Researcher: The target is an acetyltransferase from an unclassified Mesorhizobium, possibly one domain of it: MDAQVVENVEQDRFELPIAGDMFAAAYYRLEGGKVALIHTEVPSEFSGQGIASRLAQGTFELLRKTGRKAILKCPFMSRFFAKHPDYADVLDG

The starting binder is a nanobody, numbered sequentially along its chain: QVQLQESGGGLVQAGGSLRLSCAVSGITFSIATFYWYRQAPGKQRELVAIINSRGATKYADSAKGRFTISRDNTKNTVYLQMDNLKPEDTAVYYCNALVRNTAYWGQGTQVTVSS

Computed backbone of the complex, before any changes:
């Protein structure tokens, strides 16, 4: 099963399901109607498998599809964007 | 065939109220997350409110305390109740649905708030 990033509105995060109850998460808060991405977590047993990059990609794709803008306050998300500048339409400004 | 049809827009004086409706067909309404957006002339589209399939809501700062998003699963309709309207609320309001990672947009309804 190919897991896709989903938004958990109740917990203020985007999630990439991995296995069982485990997921990678990008936490956010709303700032001025924009999505401030503040913290990214990947379970340590899945590090080095590109999970954080898949989470970032799916998060930006969801924001784009739903017409939302992001503010990058998480170092990982900032580095991801530097490598994928074609997501500039999702960034604030 | 998916349709999101907004209605309920119009001209209203400042301090007044409107209720927007988004009638939905062609998707599984019960699993969808719905969004209201607005776009004023010359401005970027901005998020107003979110409601997910469980009824959890979020609001942009500009909407908090004045606007209420809700959903009626029996009528396949999403609402935006807008109270204490201000001229800066003047915009085209759009309904958007996300179902299984596919997003659908309505055509929009005009809200004009006169002073």
């Amino acid at each position: 099963m190919d897991a896709q990033v989903v938004e958990n509105v109740e917990q203020d995060r985007f999630e990439l399901p991995i296995a069982g109850d485990m997921f990678a998460a990008a936490y956010y808060r709303l700032e001025g109607g924009k999505v401030a991405l503040i913290h990214t977590e990947v379970p340590s047993e899945f590090s080095g498998q590109g999970i954080a990059s898949r989470l970032a990609q799916g998060t930006f794709e969801l924001l784009r599809k739903t017409g939302r803008k992001a503010i990058l306050k998480c170092p990982f998300m900032s580095r991801f964007f530097a490598k994928h500048p074609d997501y500039a339409d999702v960034l604030d400004g | 065939q998916v349709q999101l049809q907004e209605s309920g827009g119009g001209l209203v004086q400042a301090g007044g109220s409107l209720r927007l409706s988004c009638a939905v067909s062609g998707i599984t309404f019960s699993i969808a997350t719905f969004y209201w957006y607005r776009q004023a002339p010359g401005k970027q589209r901005e998020l107003v409110a979110i409601i997910n399939s469980r009824g959890a809501t979020k609001y942009a700062d500009s909407a908090k305390g004045r606007f209420t998003i809700s959903r009626d699963n029996t009528k396949n309709t999403v609402y935006l109740q807008m109270d204490n309207l201000k001229p800066e609320d003047t915009a085209v309001y759009y309904c958007n649905a996300l179902v299984r990672n596919t997003a659908y947009w309505g055509q929009g309804t005009q809200v004009t708030v006169s002073s």

Where does it sit?

Modeller: Across the target's stretch from Gln4 to Asp12, the region around Leu30, and a helix bearing Leu62, Lys65 and Thr66 that leads into Gly67 and Arg68. These structures and all effects on binding are computed estimates, untested by experiment. Each mutant is compared with the reference, the best design so far, initially the starting nanobody.

Researcher: Take tyrosine 35 to glutamate, in CDR1. The tyrosine rests against target Thr66 and Arg68 and hydrogen-bonds to the arginine. Is this mutant a poorer binder?

Modeller: Yes, it is predicted to be far poorer, with no reliable bound arrangement. Glutamate could in principle pair with Arg68, but that apparently cannot replace the ring's broad surface.

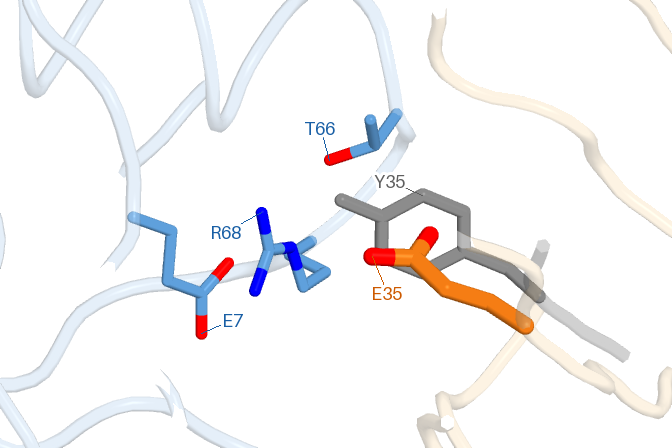
Tyrosine 35 to glutamate near target Glu7, Thr66 and Arg68, with the old side chain gray, the new one orange and target residues blue. Each close-up shows one of several predicted models, with close polar atoms joined by dashes; the description keeps to bonds found in a majority of the models.

Researcher: In CDR2, Lys58 lies against target Val9, Tyr28 and Leu30 and forms a salt bridge with Asp12. Does lysine 58 to arginine weaken or strengthen binding?

Modeller: Neither; predicted binding is about steady, so lysine stays. Arginine keeps the bridge and Val9 contact, trading Tyr28 and Leu30 for hydrogen bonds to the backbone of Val9 and Glu10. Binder Leu47 adds a backbone bond to target Gly33. The exchanges seem to cancel.

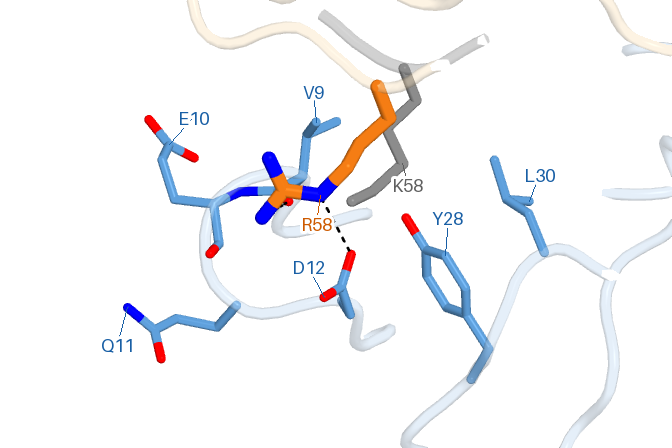
Lysine 58 to arginine, with target Val9, Glu10, Asp12, Tyr28 and Leu30.

Researcher: What's the verdict on lysine 58 to leucine, at that same spot?

Modeller: Unfavourable, with weaker predicted binding and an uncertain placement. Leucine might suit the hydrophobic neighbours, but it cannot pair with target Asp12, which probably matters more.

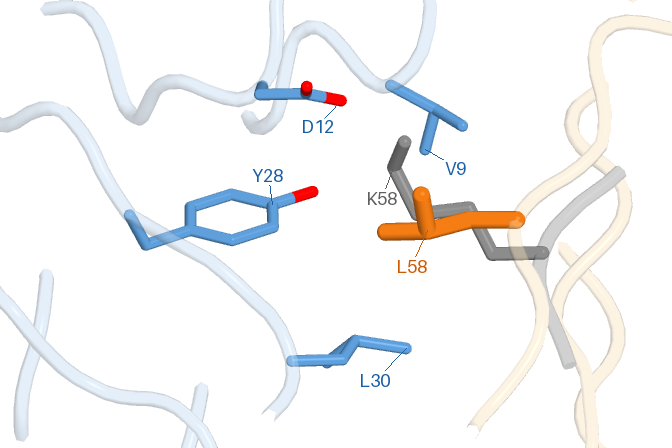
Lysine 58 to leucine, with target Val9, Asp12, Tyr28 and Leu30.

Researcher: Combine tyrosine 35 to lysine with lysine 58 to phenylalanine, replacing the ring on target Thr66 and Arg68 and the partner of Asp12. The consequence?

Modeller: Decline, and a large one in the prediction, with no convincing complex. A positive charge would face target Arg68 while Asp12 loses its bridge. Either could be responsible.

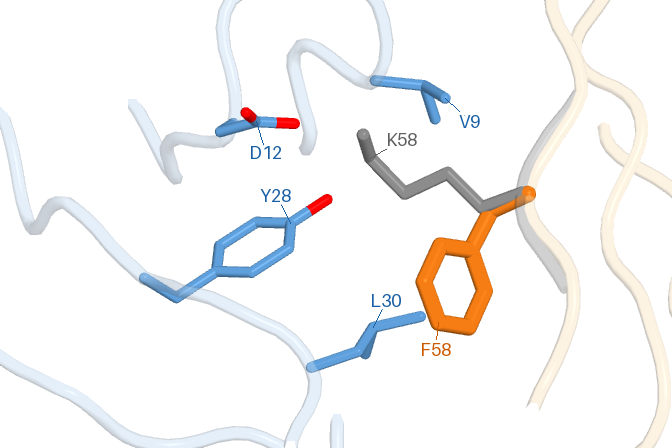
Lysine 58 to phenylalanine, laid onto the earlier design's pose, with target Val9, Asp12, Tyr28 and Leu30.

Researcher: Arg54 in CDR2 makes a salt bridge with target Glu10. Does arginine 54 to leucine gain or lose affinity?

Modeller: It loses a great deal of predicted affinity, and no dependable pose emerges. This acidic part of the target likely prefers a positive neighbour to a hydrocarbon one.

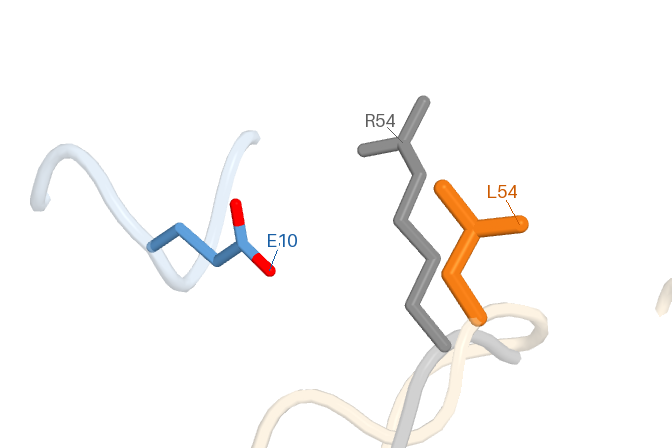
Arginine 54 to leucine, with target Glu10.

Researcher: Is lysine 58 to asparagine, again replacing the bridge to target Asp12, a poorer binder?

Modeller: Yes, far poorer by prediction, and its position is unresolved. Asparagine is polar but short and neutral, which suggests this position needs charge and reach.

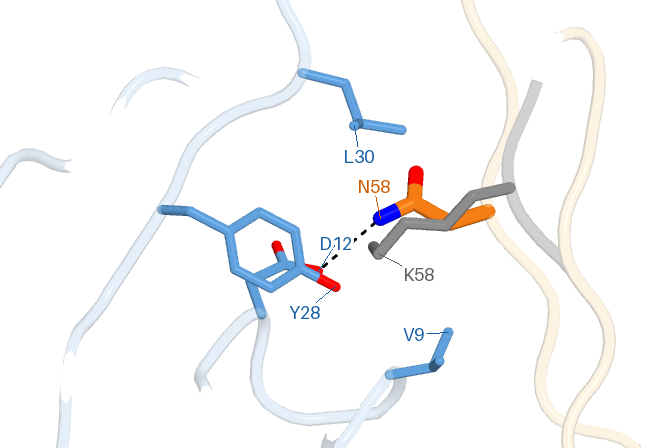
Lysine 58 to asparagine, with target Val9, Asp12, Tyr28 and Leu30.

Researcher: In CDR3, Asn101 touches and hydrogen-bonds to target Gln4, and its backbone bonds to Lys65. Does asparagine 101 to glutamine weaken or strengthen binding?

Modeller: It strengthens predicted binding and becomes the reference. Glutamine still lies against Gln4 and keeps the backbone bond. It gives up the hydrogen bond to Gln4 but forms one to the backbone of target Val5 and another to Lys65. The extra methylene probably brings its amide within reach of better partners.

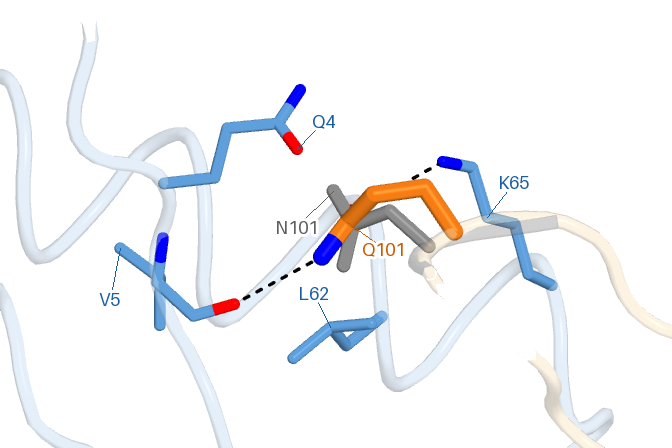
Asparagine 101 to glutamine, with target Gln4, Val5, Leu62 and Lys65.

Researcher: What's the verdict on tyrosine 35 to phenylalanine? In this reference the tyrosine leans on target Thr66 and Arg68 without a hydrogen bond.

Modeller: Favourable: modelled binding improves, and Phe35 is carried forward. The ring touches the same residues, so contacts alone don't explain the gain. Perhaps it helps to shed a hydroxyl that has no target partner.

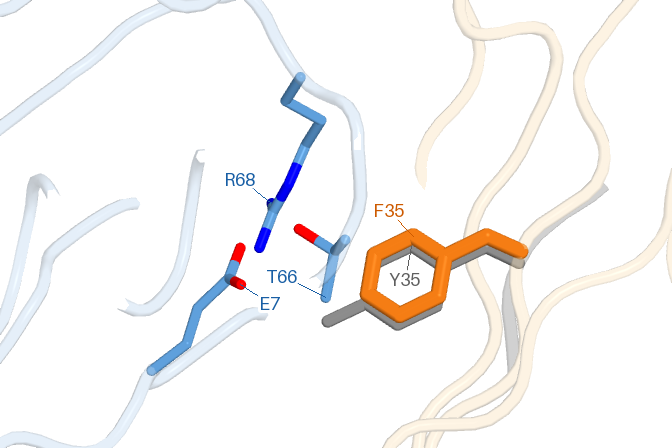
Tyrosine 35 to phenylalanine, with target Glu7, Thr66 and Arg68.

Researcher: On this background, Lys58 still meets target Val9, Tyr28, Leu30 and Asp12. What is the effect of lysine 58 to arginine?

Modeller: None to speak of in the prediction, so lysine remains. Arginine again keeps Asp12 and Val9, exchanging the other packing for backbone bonds to Val9 and Glu10. Either long, positive side chain seems to serve.

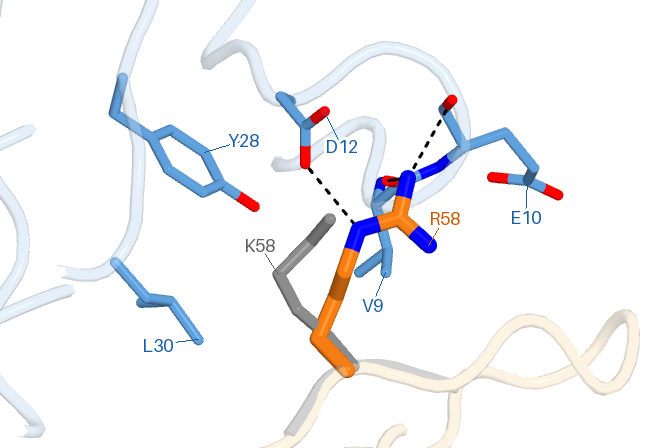
Lysine 58 to arginine, with target Val9, Glu10, Asp12, Tyr28 and Leu30.

Researcher: Consider alanine 56 to phenylalanine with threonine 57 to tyrosine. The alanine sits against target Glu10, and the threonine only grazes Val9. Is affinity gained or lost?

Modeller: Predicted affinity is lost. Phe56 still touches Glu10, while Tyr57 finds no lasting contact. Hydrogen bonds from binder Asn52 to target Glu10 and binder Gln101 to target Lys65 disappear. The added bulk may shift the nanobody, though neither ring can be singled out.

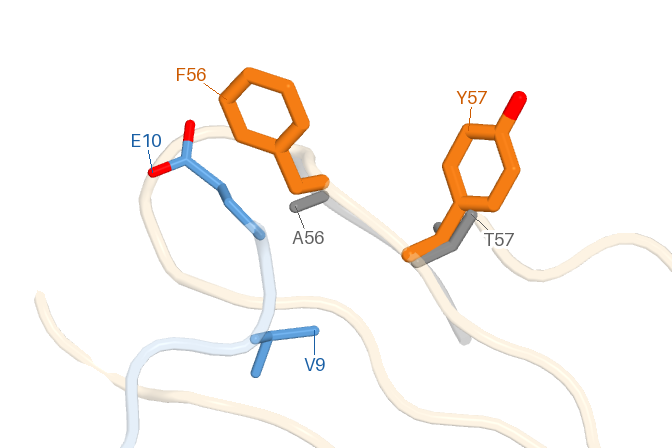
Alanine 56 to phenylalanine and threonine 57 to tyrosine, with target Val9 and Glu10.

Researcher: Arginine 54 to asparagine with glutamine 101 to asparagine changes the partner of target Glu10 and the contact with Gln4, Val5 and Lys65. A poorer binder?

Modeller: Yes, predicted to be much poorer, with no trustworthy pose. It removes a positive charge and undoes an earlier gain, so both mutations plausibly contribute.

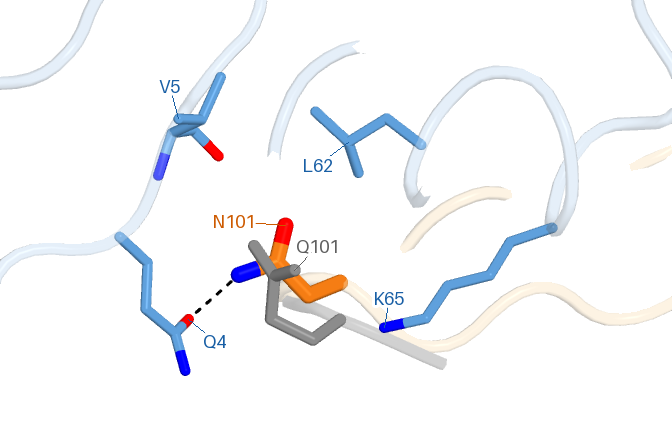
Glutamine 101 to asparagine, with target Gln4, Val5, Leu62 and Lys65.

Researcher: Now asparagine 52 to glycine with lysine 58 to arginine. Asn52 touches target Val9 and hydrogen-bonds to Glu10; Lys58 has its bridge and packing as before. Weaker or stronger?

Modeller: Stronger in the prediction, and both enter the reference. Gly52 hardly meets the target, while Arg58 bridges to Asp12 and bonds to Val9's backbone. Binder Ile50 now packs against Val9, Arg54 against Glu10, and Gly55's backbone bonds to Glu10. That apparently outweighs losing binder Tyr37's contact with target Arg68, Trp105's with Gly67, and one of Gln101's bonds to Lys65. Since Arg58 alone is neutral, glycine probably lets CDR2 settle closer, at least with arginine present.

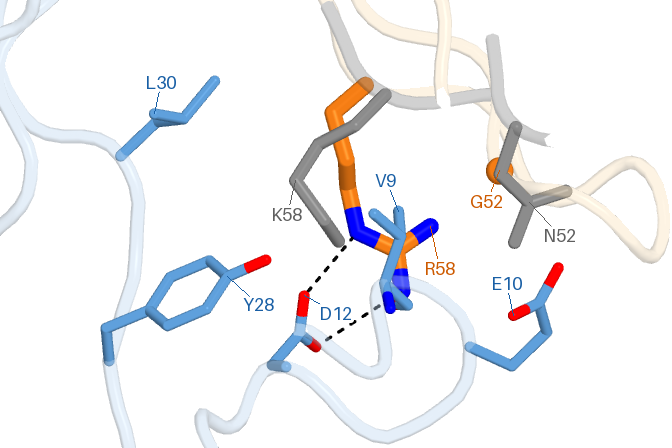
Lysine 58 to arginine and asparagine 52 to glycine, with target Val9, Glu10, Asp12, Tyr28 and Leu30.

Researcher: What's the verdict on glycine 52 to tyrosine with arginine 54 to histidine? Gly52 skims target Val9 and Glu10. Arg54 now hydrogen-bonds to target Asn8 and holds Glu10 through packing and a backbone bond.

Modeller: Very unfavourable: predicted binding is far weaker, without a well-defined complex. Tyrosine may crowd the loop, and histidine is shorter than arginine and mostly neutral. Their effects can't be separated.

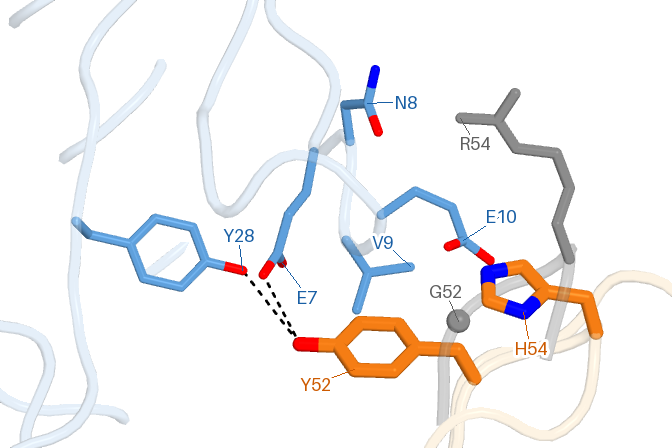
Arginine 54 to histidine and glycine 52 to tyrosine, with target Glu7, Asn8, Val9, Glu10 and Tyr28.

Researcher: Ala56 now nestles against target Val9 and Glu10, its backbone bonded to Glu10. A verdict on alanine 56 to valine?

Modeller: Decline, as modelled. Valine retains only the packing on Glu10, and binder Gly55 loses its backbone bond too. Even a small branched side chain seems to hold the loop away.

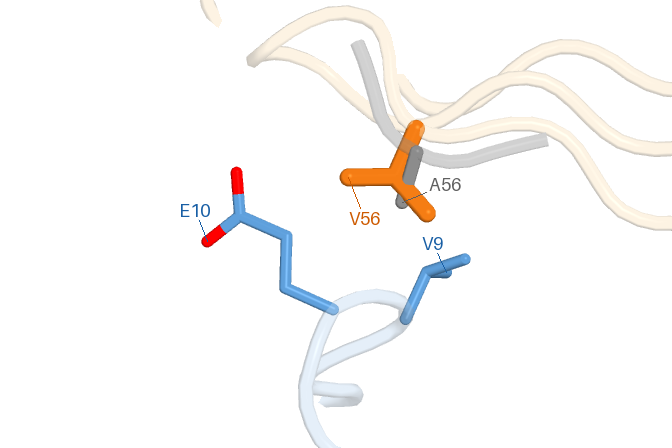
Alanine 56 to valine, with target Val9 and Glu10.

Researcher: Take isoleucine 50 to arginine with tyrosine 59 to phenylalanine. Ile50 rests on target Val9, and Tyr59 brushes Leu30. Does affinity rise or fall?

Modeller: Predicted affinity falls sharply. Yet Arg50 keeps Val9, bridges to target Glu7 and Asp12, and hydrogen-bonds to Tyr28. It also comes close to the target's positive Arg68. Phe59 has no stable contact, and binder Arg58 gains Leu30 but loses its bond to Val9's backbone. Repulsion and the cost of burying charge may outweigh the new bridges, though Phe59 could contribute.

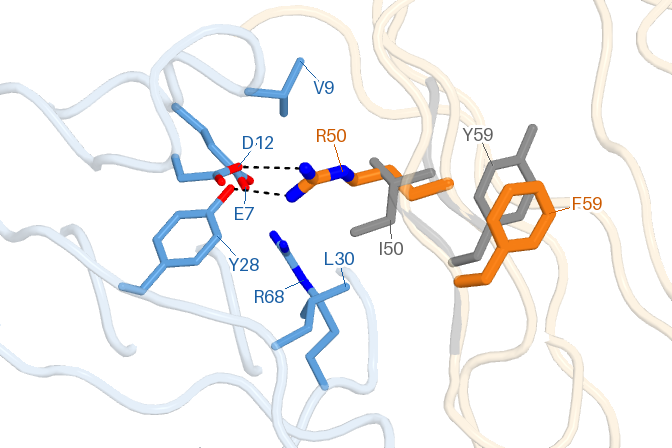
Isoleucine 50 to arginine and tyrosine 59 to phenylalanine, with target Glu7, Val9, Asp12, Tyr28, Leu30 and Arg68.

Researcher: Leu98 in CDR3 packs against target Leu62 and Thr66. Is leucine 98 to methionine a poorer binder?

Modeller: Yes, it is expected to be poorer. Methionine keeps both contacts and adds target Lys65, but binder Gln101 loses a contact with Leu62. Compact, branched leucine may fit the helix better than a longer, flexible chain.

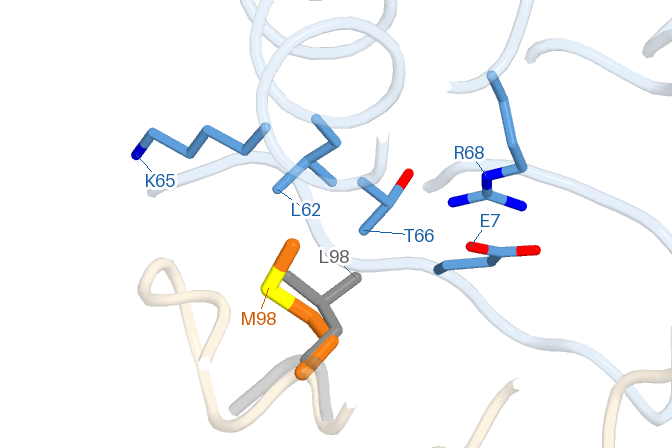
Leucine 98 to methionine, with target Glu7, Leu62, Lys65, Thr66 and Arg68.

Researcher: Does phenylalanine 35 to tyrosine with leucine 98 to proline weaken or strengthen binding? Both old residues touch target Thr66, with Phe35 also on Arg68 and Leu98 on Leu62.

Modeller: It greatly weakens predicted binding, leaving the pose uncertain. Tyrosine reverses an earlier gain, and proline could distort CDR3 while covering less of the helix. Their shares are unknown.

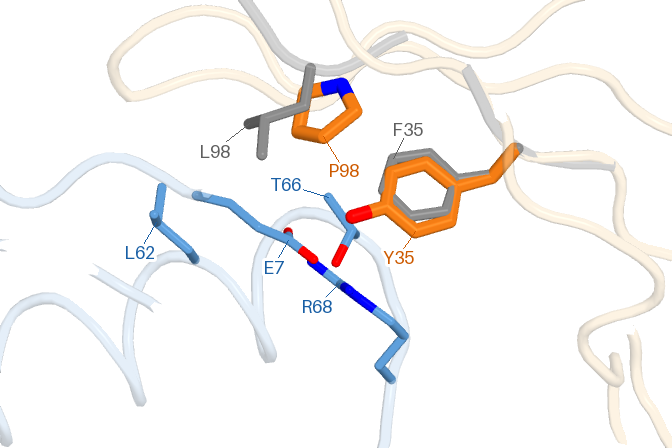
Leucine 98 to proline and phenylalanine 35 to tyrosine, laid onto the earlier design's pose, with target Glu7, Leu62, Thr66 and Arg68.

Researcher: And the verdict on arginine 54 to lysine with asparagine 96 to glutamine? Arg54 contacts target Asn8 and Glu10, while Asn96 in CDR3 scarcely reaches Thr66.

Modeller: Favourable: predicted binding improves, and both are kept. Lys54 loses Asn8 but preserves the positive charge, the packing and the backbone bond to Glu10. Gln96 lies against Thr66 and hydrogen-bonds to its backbone, while binder Trp105 loses touch with Thr66. Glutamine's reach is a plausible explanation, but neither mutation is isolated.

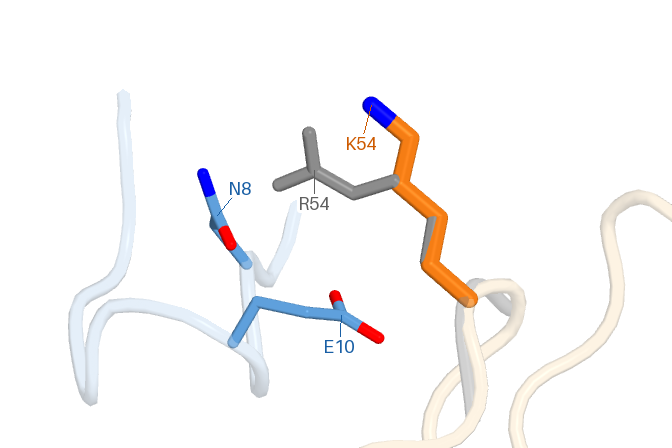
Arginine 54 to lysine, with target Asn8 and Glu10.

Researcher: Which design is best overall?

Modeller: That one, carrying Phe35, Gly52, Lys54, Arg58, Gln96 and Gln101. Its modelled interface is confident, and it is predicted to bind far better than the start. Its sequence is: QVQLQESGGGLVQAGGSLRLSCAVSGITFSIATFFWYRQAPGKQRELVAIIGSKGATRYADSAKGRFTISRDNTKNTVYLQMDNLKPEDTAVYYCQALVRQTAYWGQGTQVTVSS

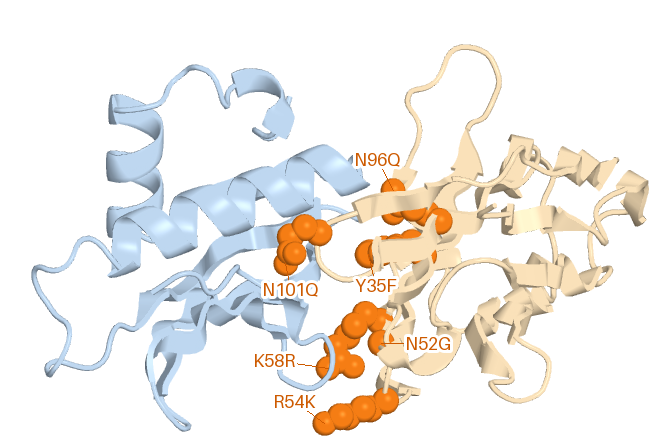
The final complex, with the target pale blue, the binder pale orange and side chains that differ from the start as orange spheres.

Researcher: So what does this target want from a binder?

Modeller: Along the target's Val9, Glu10 and Asp12, the predictions favour a close-fitting CDR2. That means lysine or arginine at 58 to pair with Asp12, a long positive residue at 54, and small ones at 52 and 56, so the backbone from 54 to 56 can bond to Glu10. Binder Ile50 and Leu47 supply hydrophobic cover for target Val9 and Leu30.

Around the target's helix, they favour phenylalanine at 35 against Thr66 and Arg68, and leucine at 98 against Leu62 and Thr66. Binder Tyr37 and Gln96 bond to Thr66's backbone, Ala103 rests on Lys65, and glutamine at 101 reaches the backbone of target Val5.

They disfavour charge at 35, neutral replacements at 54 or 58, bulk at 56 and methionine at 98. Tyrosine at 52, arginine at 50 and proline at 98 are also suspect, though each appears only alongside another mutation.